# Mutations in an antibody Fv directed at a Trichonephila clavata DUF1758 protein

The target was the DUF1758 domain-containing protein from Trichonephila clavata.

Target sequence: MESLRSWKLKRVGLRTSFMKTANVLKAELANVGFSVELVHEKFTKLQSVYSDIKILDEKILDLLAEVGKALESDIANEIENREVYSDDFITLSRQVSERLRISEEMDVEIKLNQGSSVSRDGIKQYRLLKIELKKFDGELINWLPF

Starting Fv, numbered sequentially along each chain: VH: QVQLQESGAEVMKPGASVKISCKATGYVSILDIVEWMKQRPGGGLEYIGEIFPVDGNTYYNEKFKGKATFTADTSSNTAYMQLSSLTSEDSAVYYCARWNPSYTYWGQGTTLTVSS VL: DIELTQSPATLSVTPGDSVSLSCRASQSVDDYLHWYQQKSHEPPRLLIKYATTLQSGIPSRFSGSGSGTDFTLSINSVETEDFGMYFCGQDESQLITFGGGTKLEIK

Predicted starting complex, target first:
Amino acid sequence: MESLRSWKLKRVGLRTSFMKTANVLKAELANVGFSVELVHEKFTKLQSVYSDIKILDEKILDLLAEVGKALESDIANEIENREVYSDDFITLSRQVSERLRISEEMDVEIKLNQGSSVSRDGIKQYRLLKIELKKFDGELINWLPF
Amino acid sequence: QVQLQESGAEVMKPGASVKISCKATGYVSILDIVEWMKQRPGGGLEYIGEIFPVDGNTYYNEKFKGKATFTADTSSNTAYMQLSSLTSEDSAVYYCARWNPSYTYWGQGTTLTVSS
Amino acid sequence: DIELTQSPATLSVTPGDSVSLSCRASQSVDDYLHWYQQKSHEPPRLLIKYATTLQSGIPSRFSGSGSGTDFTLSINSVETEDFGMYFCGQDESQLITFGGGTKLEIK
Repeated sequence: MESLRSWKLKRVGLRTSFMKTANVLKAELANVGFSVELVHEKFTKLQSVYSDIKILDEKILDLLAEVGKALESDIANEIENREVYSDDFITLSRQVSERLRISEEMDVEIKLNQGSSVSRDGIKQYRLLKIELKKFDGELINWLPF
Repeated sequence: QVQLQESGAEVMKPGASVKISCKATGYVSILDIVEWMKQRPGGGLEYIGEIFPVDGNTYYNEKFKGKATFTADTSSNTAYMQLSSLTSEDSAVYYCARWNPSYTYWGQGTTLTVSS
Repeated sequence: DIELTQSPATLSVTPGDSVSLSCRASQSVDDYLHWYQQKSHEPPRLLIKYATTLQSGIPSRFSGSGSGTDFTLSINSVETEDFGMYFCGQDESQLITFGGGTKLEIK
């Protein structure tokens, strides 16, 4: 069985990967003509890494909750520290969703004005990413106590 | 070989603050988890807390909250501990230690003397 | 807090003797108990990790046993370089704690 610090160190590795991926995604989303393929790739990776972080979060909290292993203040500190990553994930997920909505509206308007065709491959990747974002939005609503 | 180099001995007056450094040097050095320990003369070891330098997260022993503050600079591979509002009770040798899966490296110790 | 109680406080031996040092935890620390040697004016040196695993570079005359609450450091045929302080430490809990130490001294 691995130690509390061994699990925390593994989680730091995942949190580092999360921050690196999030920064690349943020930088791409700041571009007017962002690559849908790159956004899809990085957001898919971000979701996977965040899912793995949550698994370790639960393991670490379970270890801290064992009798005599931590004070209530230690557990509160643990919860507070993890909120930084969950807040970043939620915020970035909303930003990806909003940028795709704006891009979709612009593509429809251009198509109506010019009558030109849009690349089928680009439309496919956009549609897949939109489905993934809707799935996340639904999961978030189910999580809220209301 | 990995070495932890602490800053030199300090003689301080009551009420002052001091900042002790811990730099990893030598072959391939990464400060993954840095732990800080206090050892009073003739006494045992006391854990102050730890810092994860990559993301800056810290944990403090309740006894040292408000006394000790940890920071780190990953570009220089250095961790820091600041001790504030010094009293004679703070006179001790302070160690940094690097936790590594399966063993721990220790700094040489920083002797702090707080006297009027 | 998980208290570690070391006994005896002092152990006087002649080189060549075999000795055992005790560390008792106030609650289970599983195998997250480590043994350190500290000589005068030096930092601690890790001897045994995870109760039983000998650290690289430590002589095979050192061994560790136990789990849960009762732990033993054994030195088979003490050498003159072995005299000094011995501490146990645990990192099972968020708060790391150490025993009060056993002084191994020449008789």

All structures and effects on binding were computed rather than measured, and may be mistaken.

## Round 1: L:Tyr32 to Asn

Mutating L:Tyr32 to Asn made predicted binding much stronger (L: and H: mark the light and heavy chains; unprefixed residues are the target's). In CDR-L1, the tyrosine had rested against Glu2 and Ser3 and hydrogen-bonded to the Glu2 backbone. Asparagine kept only the Ser3 contact. Lost contacts did not explain the gain, although a smaller side chain may have fitted more easily beside the target's N-terminus. This design became the reference, the running best on which further mutations were made.

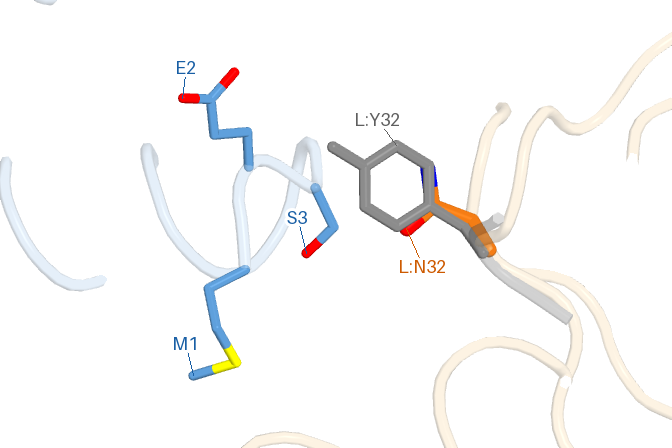
L:Tyr32 to Asn beside Met1, Glu2 and Ser3, with the old side chain gray, the new one orange and target residues blue. Dashes in these pictures mark polar contacts in a single prediction; the text counts only contacts that most of the models share.

## Round 2: H:Asp55 to Asn

With H:Asp55 changed to Asn, the modelled interaction got much weaker. The CDR-H2 aspartate had lain against Tyr85 and formed a hydrogen bond with it, whereas the mutant could not be placed reliably on the target. Because asparagine is similar in size but neutral, the result suggested a need for the carboxylate.

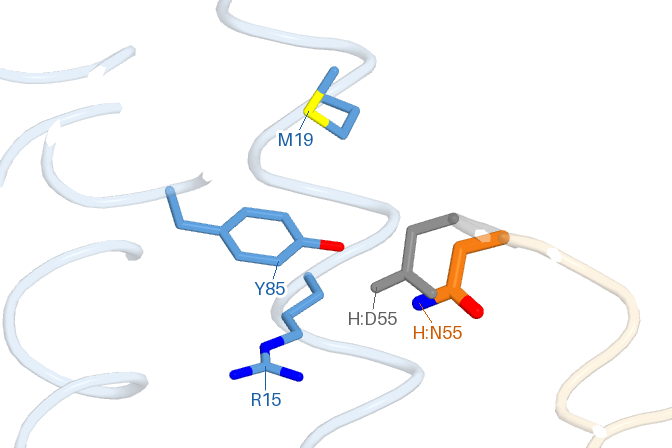
H:Asp55 to Asn, with target residues Arg15, Met19 and Tyr85.

## Round 3: H:Asp32 to Trp

The H:Asp32 to Trp mutant underperformed the reference in silico. This CDR-H1 aspartate had only grazed Leu9 and Val12, and tryptophan merely brushed Leu9. Elsewhere, H:Glu50 lost its salt bridges to Arg5 and Lys8, and H:Asp55 its hydrogen bond to Tyr85. New contacts, including a salt bridge from L:Asp91 to Arg5, apparently did not compensate.

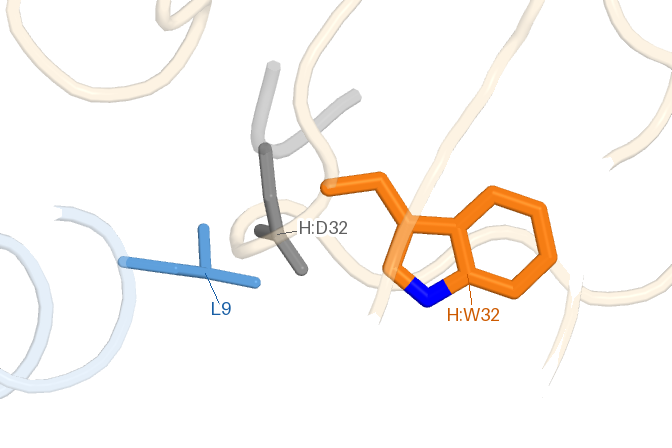
H:Asp32 to Trp near target Leu9, with the old binder superimposed on the new pose.

## Round 4: H:Glu50 to Gln

Predicted binding was greatly reduced when H:Glu50 was mutated to Gln. From CDR-H2, glutamate had formed salt bridges with Arg5 and Lys8, which lie about a helical turn apart. Glutamine made neither and only just reached Lys8. The two side chains have nearly the same shape, so negative charge was probably what suited this basic patch.

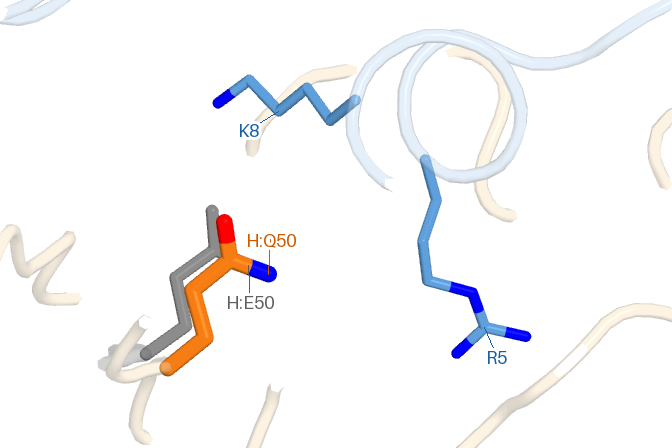
H:Glu50 to Gln, with Arg5 and Lys8 of the target.

## Round 5: H:Phe52 to Trp

Changing H:Phe52 to Trp left predicted binding far weaker. The phenyl ring in CDR-H2 had sat against Lys8 and Val12, a good match for the aliphatic parts of those side chains. No dependable binding mode emerged for the mutant, perhaps because the larger indole did not fit so close to the helix.

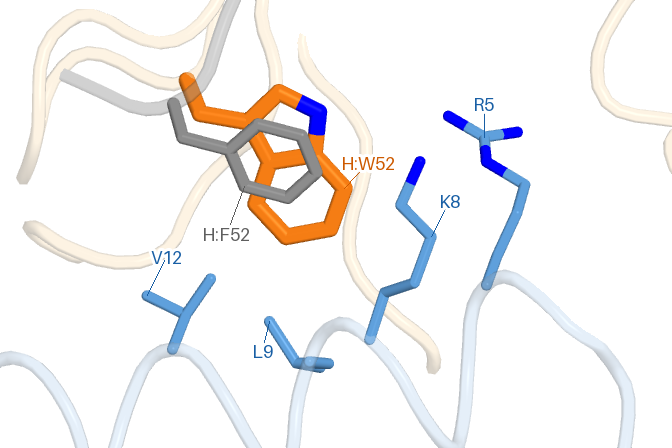
H:Phe52 to Trp among target residues Arg5, Lys8, Leu9 and Val12.

## Round 6: L:Ser93 to Glu

L:Ser93 to Glu sharply weakened the modelled interaction. The CDR-L3 serine had contacted Lys69 and hydrogen-bonded to Arg5 through its backbone. With glutamate, the placement of the Fv became uncertain. Despite the basic target residues nearby, a longer acidic side chain next to L:Asp91 and L:Glu92 may have crowded the loop or concentrated too much negative charge.

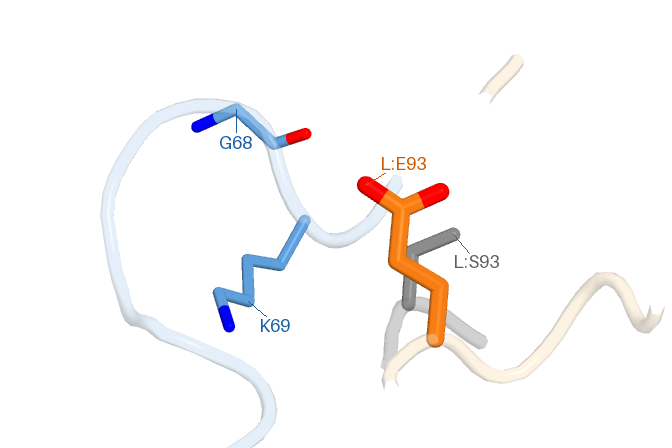
L:Ser93 to Glu, shown with target Gly68 and Lys69.

## Round 7: H:Asn57 to Glu and L:Tyr50 to Met

Together, H:Asn57 to Glu and L:Tyr50 to Met reduced predicted binding. In CDR-H2, the asparagine had touched Asn81 and hydrogen-bonded to its backbone. Glutamate instead formed salt bridges with Lys8, Arg11 and Arg15, but also approached the like-charged Glu78. In CDR-L2, methionine gave up the tyrosine's contact with Met1.

H:Glu50 also lost its bridge to Lys8, and H:Asp55 parted from Tyr85. The new salt bridges thus came at the expense of existing contacts, though neither mutation could be blamed individually.

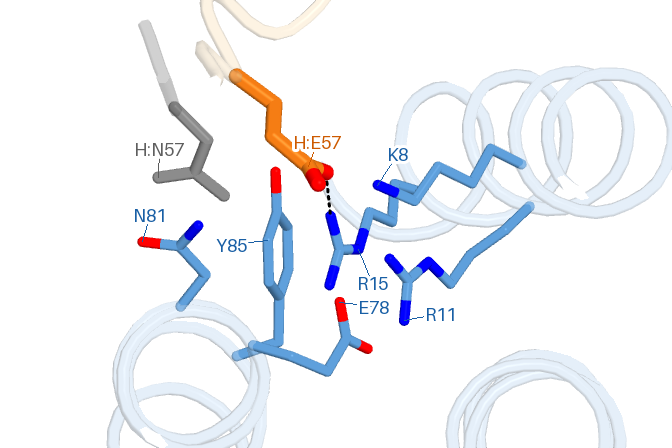
H:Asn57 to Glu, with target residues Lys8, Arg11, Arg15, Glu78, Asn81 and Tyr85.

## Round 8: H:Thr58 to Leu and H:Tyr103 to His

A design combining H:Thr58 to Leu with H:Tyr103 to His underperformed in silico. The threonine backbone in CDR-H2 had hydrogen-bonded to Asn77, and the CDR-H3 tyrosine had lightly touched Arg5. Neither replacement held a lasting contact with the target. The bridge from H:Glu50 to Lys8 and the contact of H:Val54 with Thr16 also disappeared. This round did not separate the effects of the two mutations.

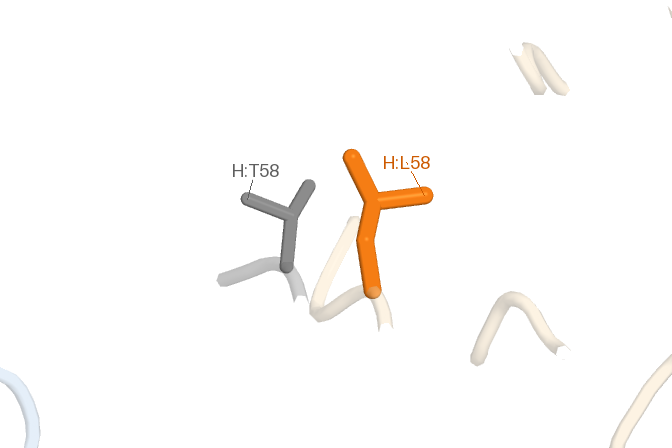
H:Thr58 to Leu, with no target residue near enough to be drawn.

## Round 9: L:Asn32 to Tyr and L:Glu92 to Ala

Predicted binding was much weaker after L:Asn32 to Tyr was paired with L:Glu92 to Ala. The asparagine had contacted Ser3, while the CDR-L3 glutamate had formed a salt bridge with Lys69 but lain close to the acidic Glu66. The mutant complex was too uncertain for its contacts to be read. Restoring tyrosine undid the large gain of round 1 and might alone have accounted for the decline, so the effect of alanine remained unknown.

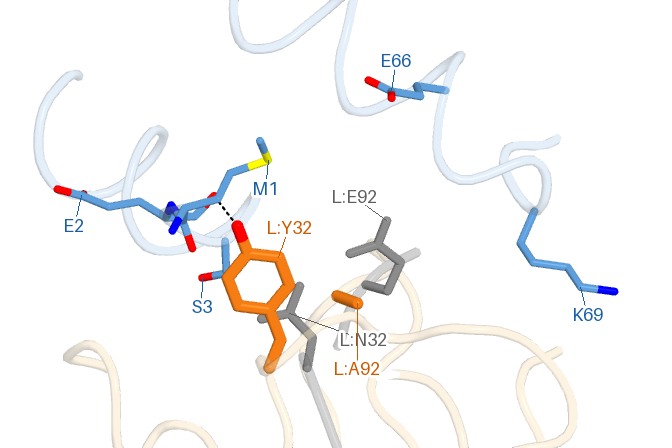
L:Asn32 to Tyr and L:Glu92 to Ala, with target Met1, Glu2, Ser3, Glu66 and Lys69.

## Round 10: L:Asp91 to Asn

The mutation of L:Asp91 to Asn greatly reduced predicted binding. This CDR-L3 aspartate had lain against Arg5, and its neutral counterpart yielded no well-defined complex. Although the reference showed no salt bridge here, negative charge near the arginine probably helped to hold the Fv in position.

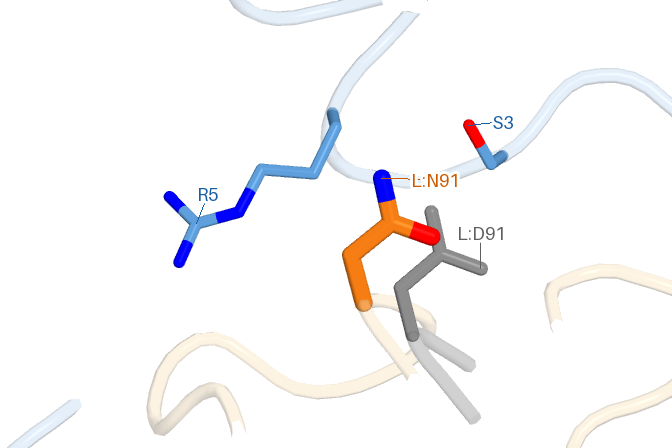
L:Asp91 to Asn beside Ser3 and Arg5 of the target.

## Round 11: H:Thr58 to Leu

On its own, H:Thr58 to Leu made the modelled interaction weaker. The backbone hydrogen bond to Asn77 was again lost, and leucine found no stable partner. Nearby, H:Val54 left Thr16 and H:Asp55 lost its hydrogen bond to Tyr85, although H:Ile33 gained contact with Arg5. The polar, β-branched threonine may have supported the shape of CDR-H2. Leucine was therefore enough to produce a decline like that of round 8.

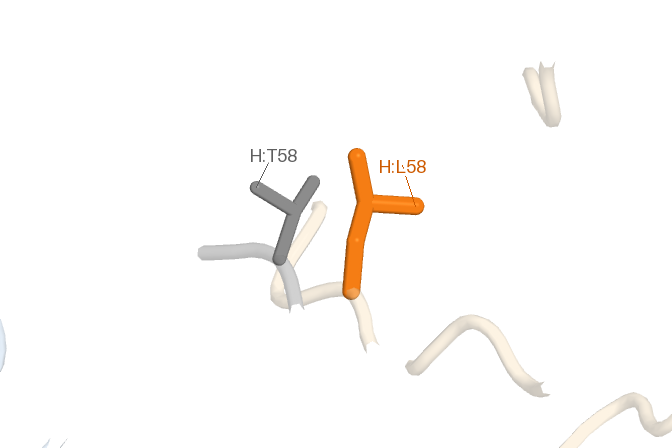
H:Thr58 to Leu, with no target residue within drawing distance.

## Round 12: L:Glu92 to Lys

Predicted binding improved with L:Glu92 to Lys. Glutamate had paired with Lys69 at the price of sitting near Glu66, whereas lysine formed a salt bridge with Glu66. Turning that repulsion into an attraction plausibly explained the gain.

The neighbouring contacts also shifted: L:Ser93 exchanged Lys69 for Val67, and L:Gln94 lost its backbone hydrogen bond with Lys69. H:Tyr59 gained a hydrogen bond to Asp74, while L:Asp30 came near the like-charged Glu66. The design carrying L:Asn32 and L:Lys92 became the reference.

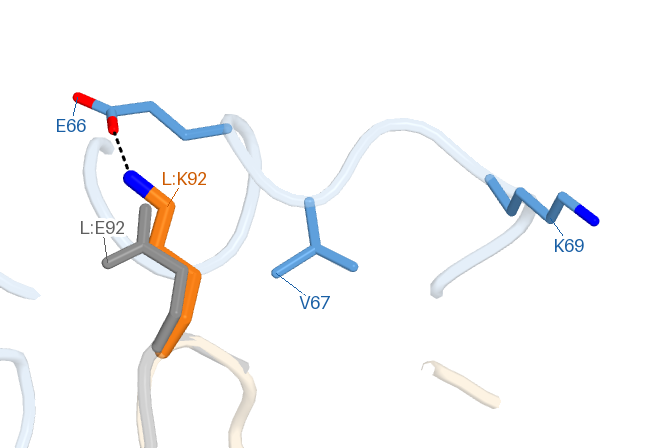
L:Glu92 to Lys, with target residues Glu66, Val67 and Lys69.

## Round 13: H:Asp32 to Lys

The H:Asp32 to Lys mutant underperformed the new reference in silico by a wide margin. Both side chains rested against Leu9, so the local contact offered no explanation. H:Glu50 lost its bridge to Lys8, H:Asp55 lost its hydrogen bond to Tyr85, and H:Val54 moved from Thr16 to Val12. Tryptophan at position 32 had broken those same polar links, suggesting that a small or acidic residue there helped to keep the heavy chain aligned.

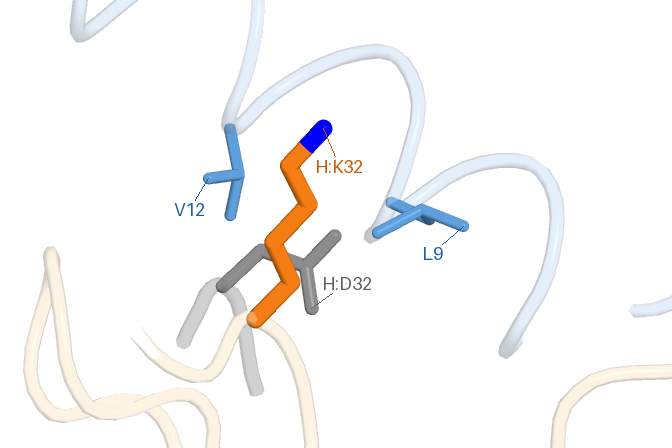
H:Asp32 to Lys near target Leu9 and Val12.

## Round 14: H:Asp55 to Arg

When H:Asp55 was mutated to Arg, predicted binding became far weaker. In this reference, the aspartate had formed a salt bridge with Arg15 as well as its hydrogen bond to Tyr85. The mutant had no credible docked arrangement. Arginine would have brought bulk and positive charge toward Arg15, and together with the asparagine result this pointed to a requirement for an acid.

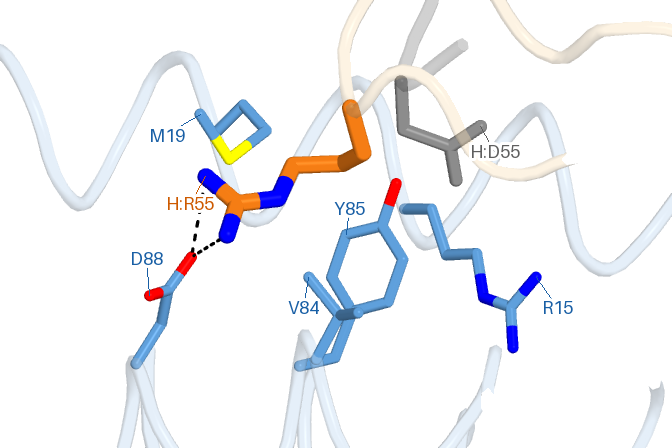
H:Asp55 to Arg among target residues Arg15, Met19, Val84, Tyr85 and Asp88.

## Round 15: H:Trp99 to Tyr

H:Trp99 to Tyr left predicted binding essentially unchanged. The CDR-H3 tryptophan had spanned Arg5, Ser6 and Leu9, while the smaller tyrosine reached only Arg5. An aromatic ring against the arginine may have supplied most of what this position contributed. The reference retained tryptophan.

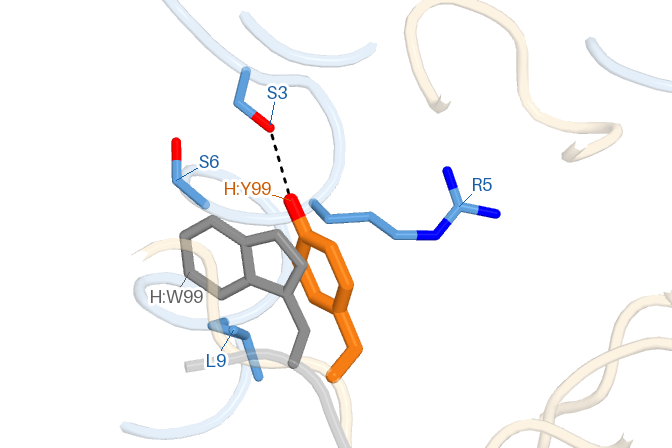
H:Trp99 to Tyr, with Ser3, Arg5, Ser6 and Leu9 of the target.

## Round 16: H:Phe52 to Tyr and H:Asn100 to Thr

The modelled interaction got stronger when H:Phe52 to Tyr was combined with H:Asn100 to Thr. Tyrosine kept the ring's contact with Val12 but not with Lys8. In CDR-H3, threonine skimmed Leu9, where asparagine had made no consistent contact.

Further packing appeared between H:Ile33 and Val12, H:Pro101 and Leu9, and H:Tyr59 and Asn77. This may have outweighed the loss of polar links from H:Tyr47 and H:Glu50 to Arg5 and from H:Asp55 to Arg15. Neither mutation was tested alone, and both were carried into the reference.

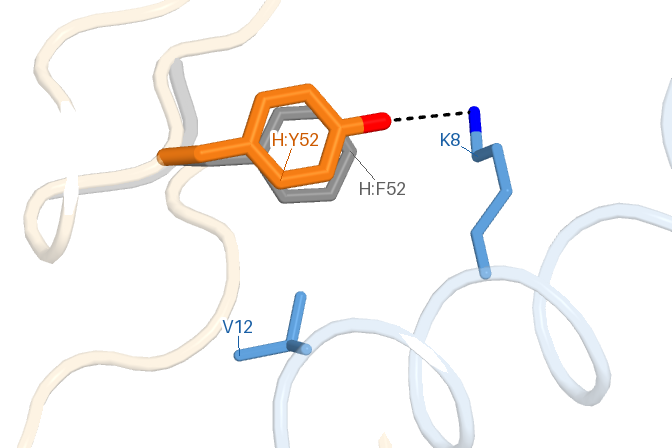
H:Phe52 to Tyr beside target Lys8 and Val12.

## Round 17: H:Tyr59 to Lys

Mutating H:Tyr59 to Lys reduced predicted binding severely. The CDR-H2 tyrosine had lain across Asp74 and Asn77 and hydrogen-bonded to Asp74. Lysine could in principle have paired with that aspartate, but no trustworthy model of the complex resulted. A flexible cation was apparently a poor substitute for the flat ring and its hydroxyl.

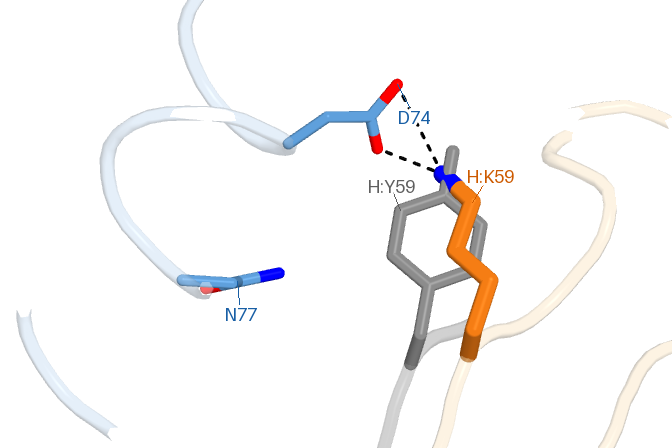
H:Tyr59 to Lys, with target residues Asp74 and Asn77.

## The final design and what the predictions favored

The best design was the reference from round 16, which combined L:Tyr32 to Asn, L:Glu92 to Lys, H:Phe52 to Tyr and H:Asn100 to Thr. Its predicted binding was much stronger than that of the starting Fv, and its interface was modelled with confidence.

Final sequence: VH: QVQLQESGAEVMKPGASVKISCKATGYVSILDIVEWMKQRPGGGLEYIGEIYPVDGNTYYNEKFKGKATFTADTSSNTAYMQLSSLTSEDSAVYYCARWTPSYTYWGQGTTLTVSS VL: DIELTQSPATLSVTPGDSVSLSCRASQSVDDNLHWYQQKSHEPPRLLIKYATTLQSGIPSRFSGSGSGTDFTLSINSVETEDFGMYFCGQDKSQLITFGGGTKLEIK

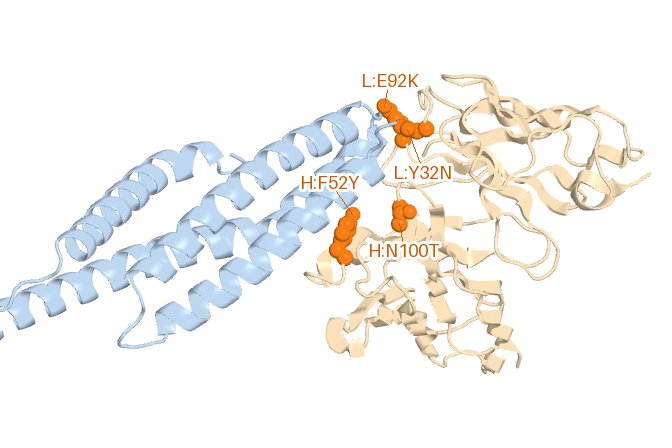
The whole final complex, with the target pale blue, the binder pale orange and side chains that differ from the start as orange spheres.

The predictions favored acidic side chains around the target's Arg5 and Lys8. In the final model, H:Glu35 and L:Asp91 paired with Arg5, and H:Glu50 with Lys8. Along the same helix, Leu9 and Val12 were covered by the nonpolar surfaces of H:Ile33, H:Tyr52, H:Trp99 and H:Pro101. A single aromatic ring suited H:52, while either tryptophan or tyrosine served at H:99.

The helical stretch from Asp74 to Tyr85 was held by hydrogen bonds from CDR-H2, involving H:Asp55, H:Asn57, the backbone of H:Thr58 and H:Tyr59. On the light chain, the models preferred the small, polar L:Asn32 near Ser3 and the positive L:Lys92 opposite Glu66.

The predictions argued against neutralizing H:Glu50, H:Asp55 or L:Asp91, against tryptophan at H:32 or H:52, and against the basic residues tried at H:32, H:55 and H:59. Leucine at H:58 and glutamate at L:93 were also disfavored. Overall, they favored a binder that matched each local charge and covered the target's hydrophobic patch while keeping the CDR-H2 hydrogen bonds intact.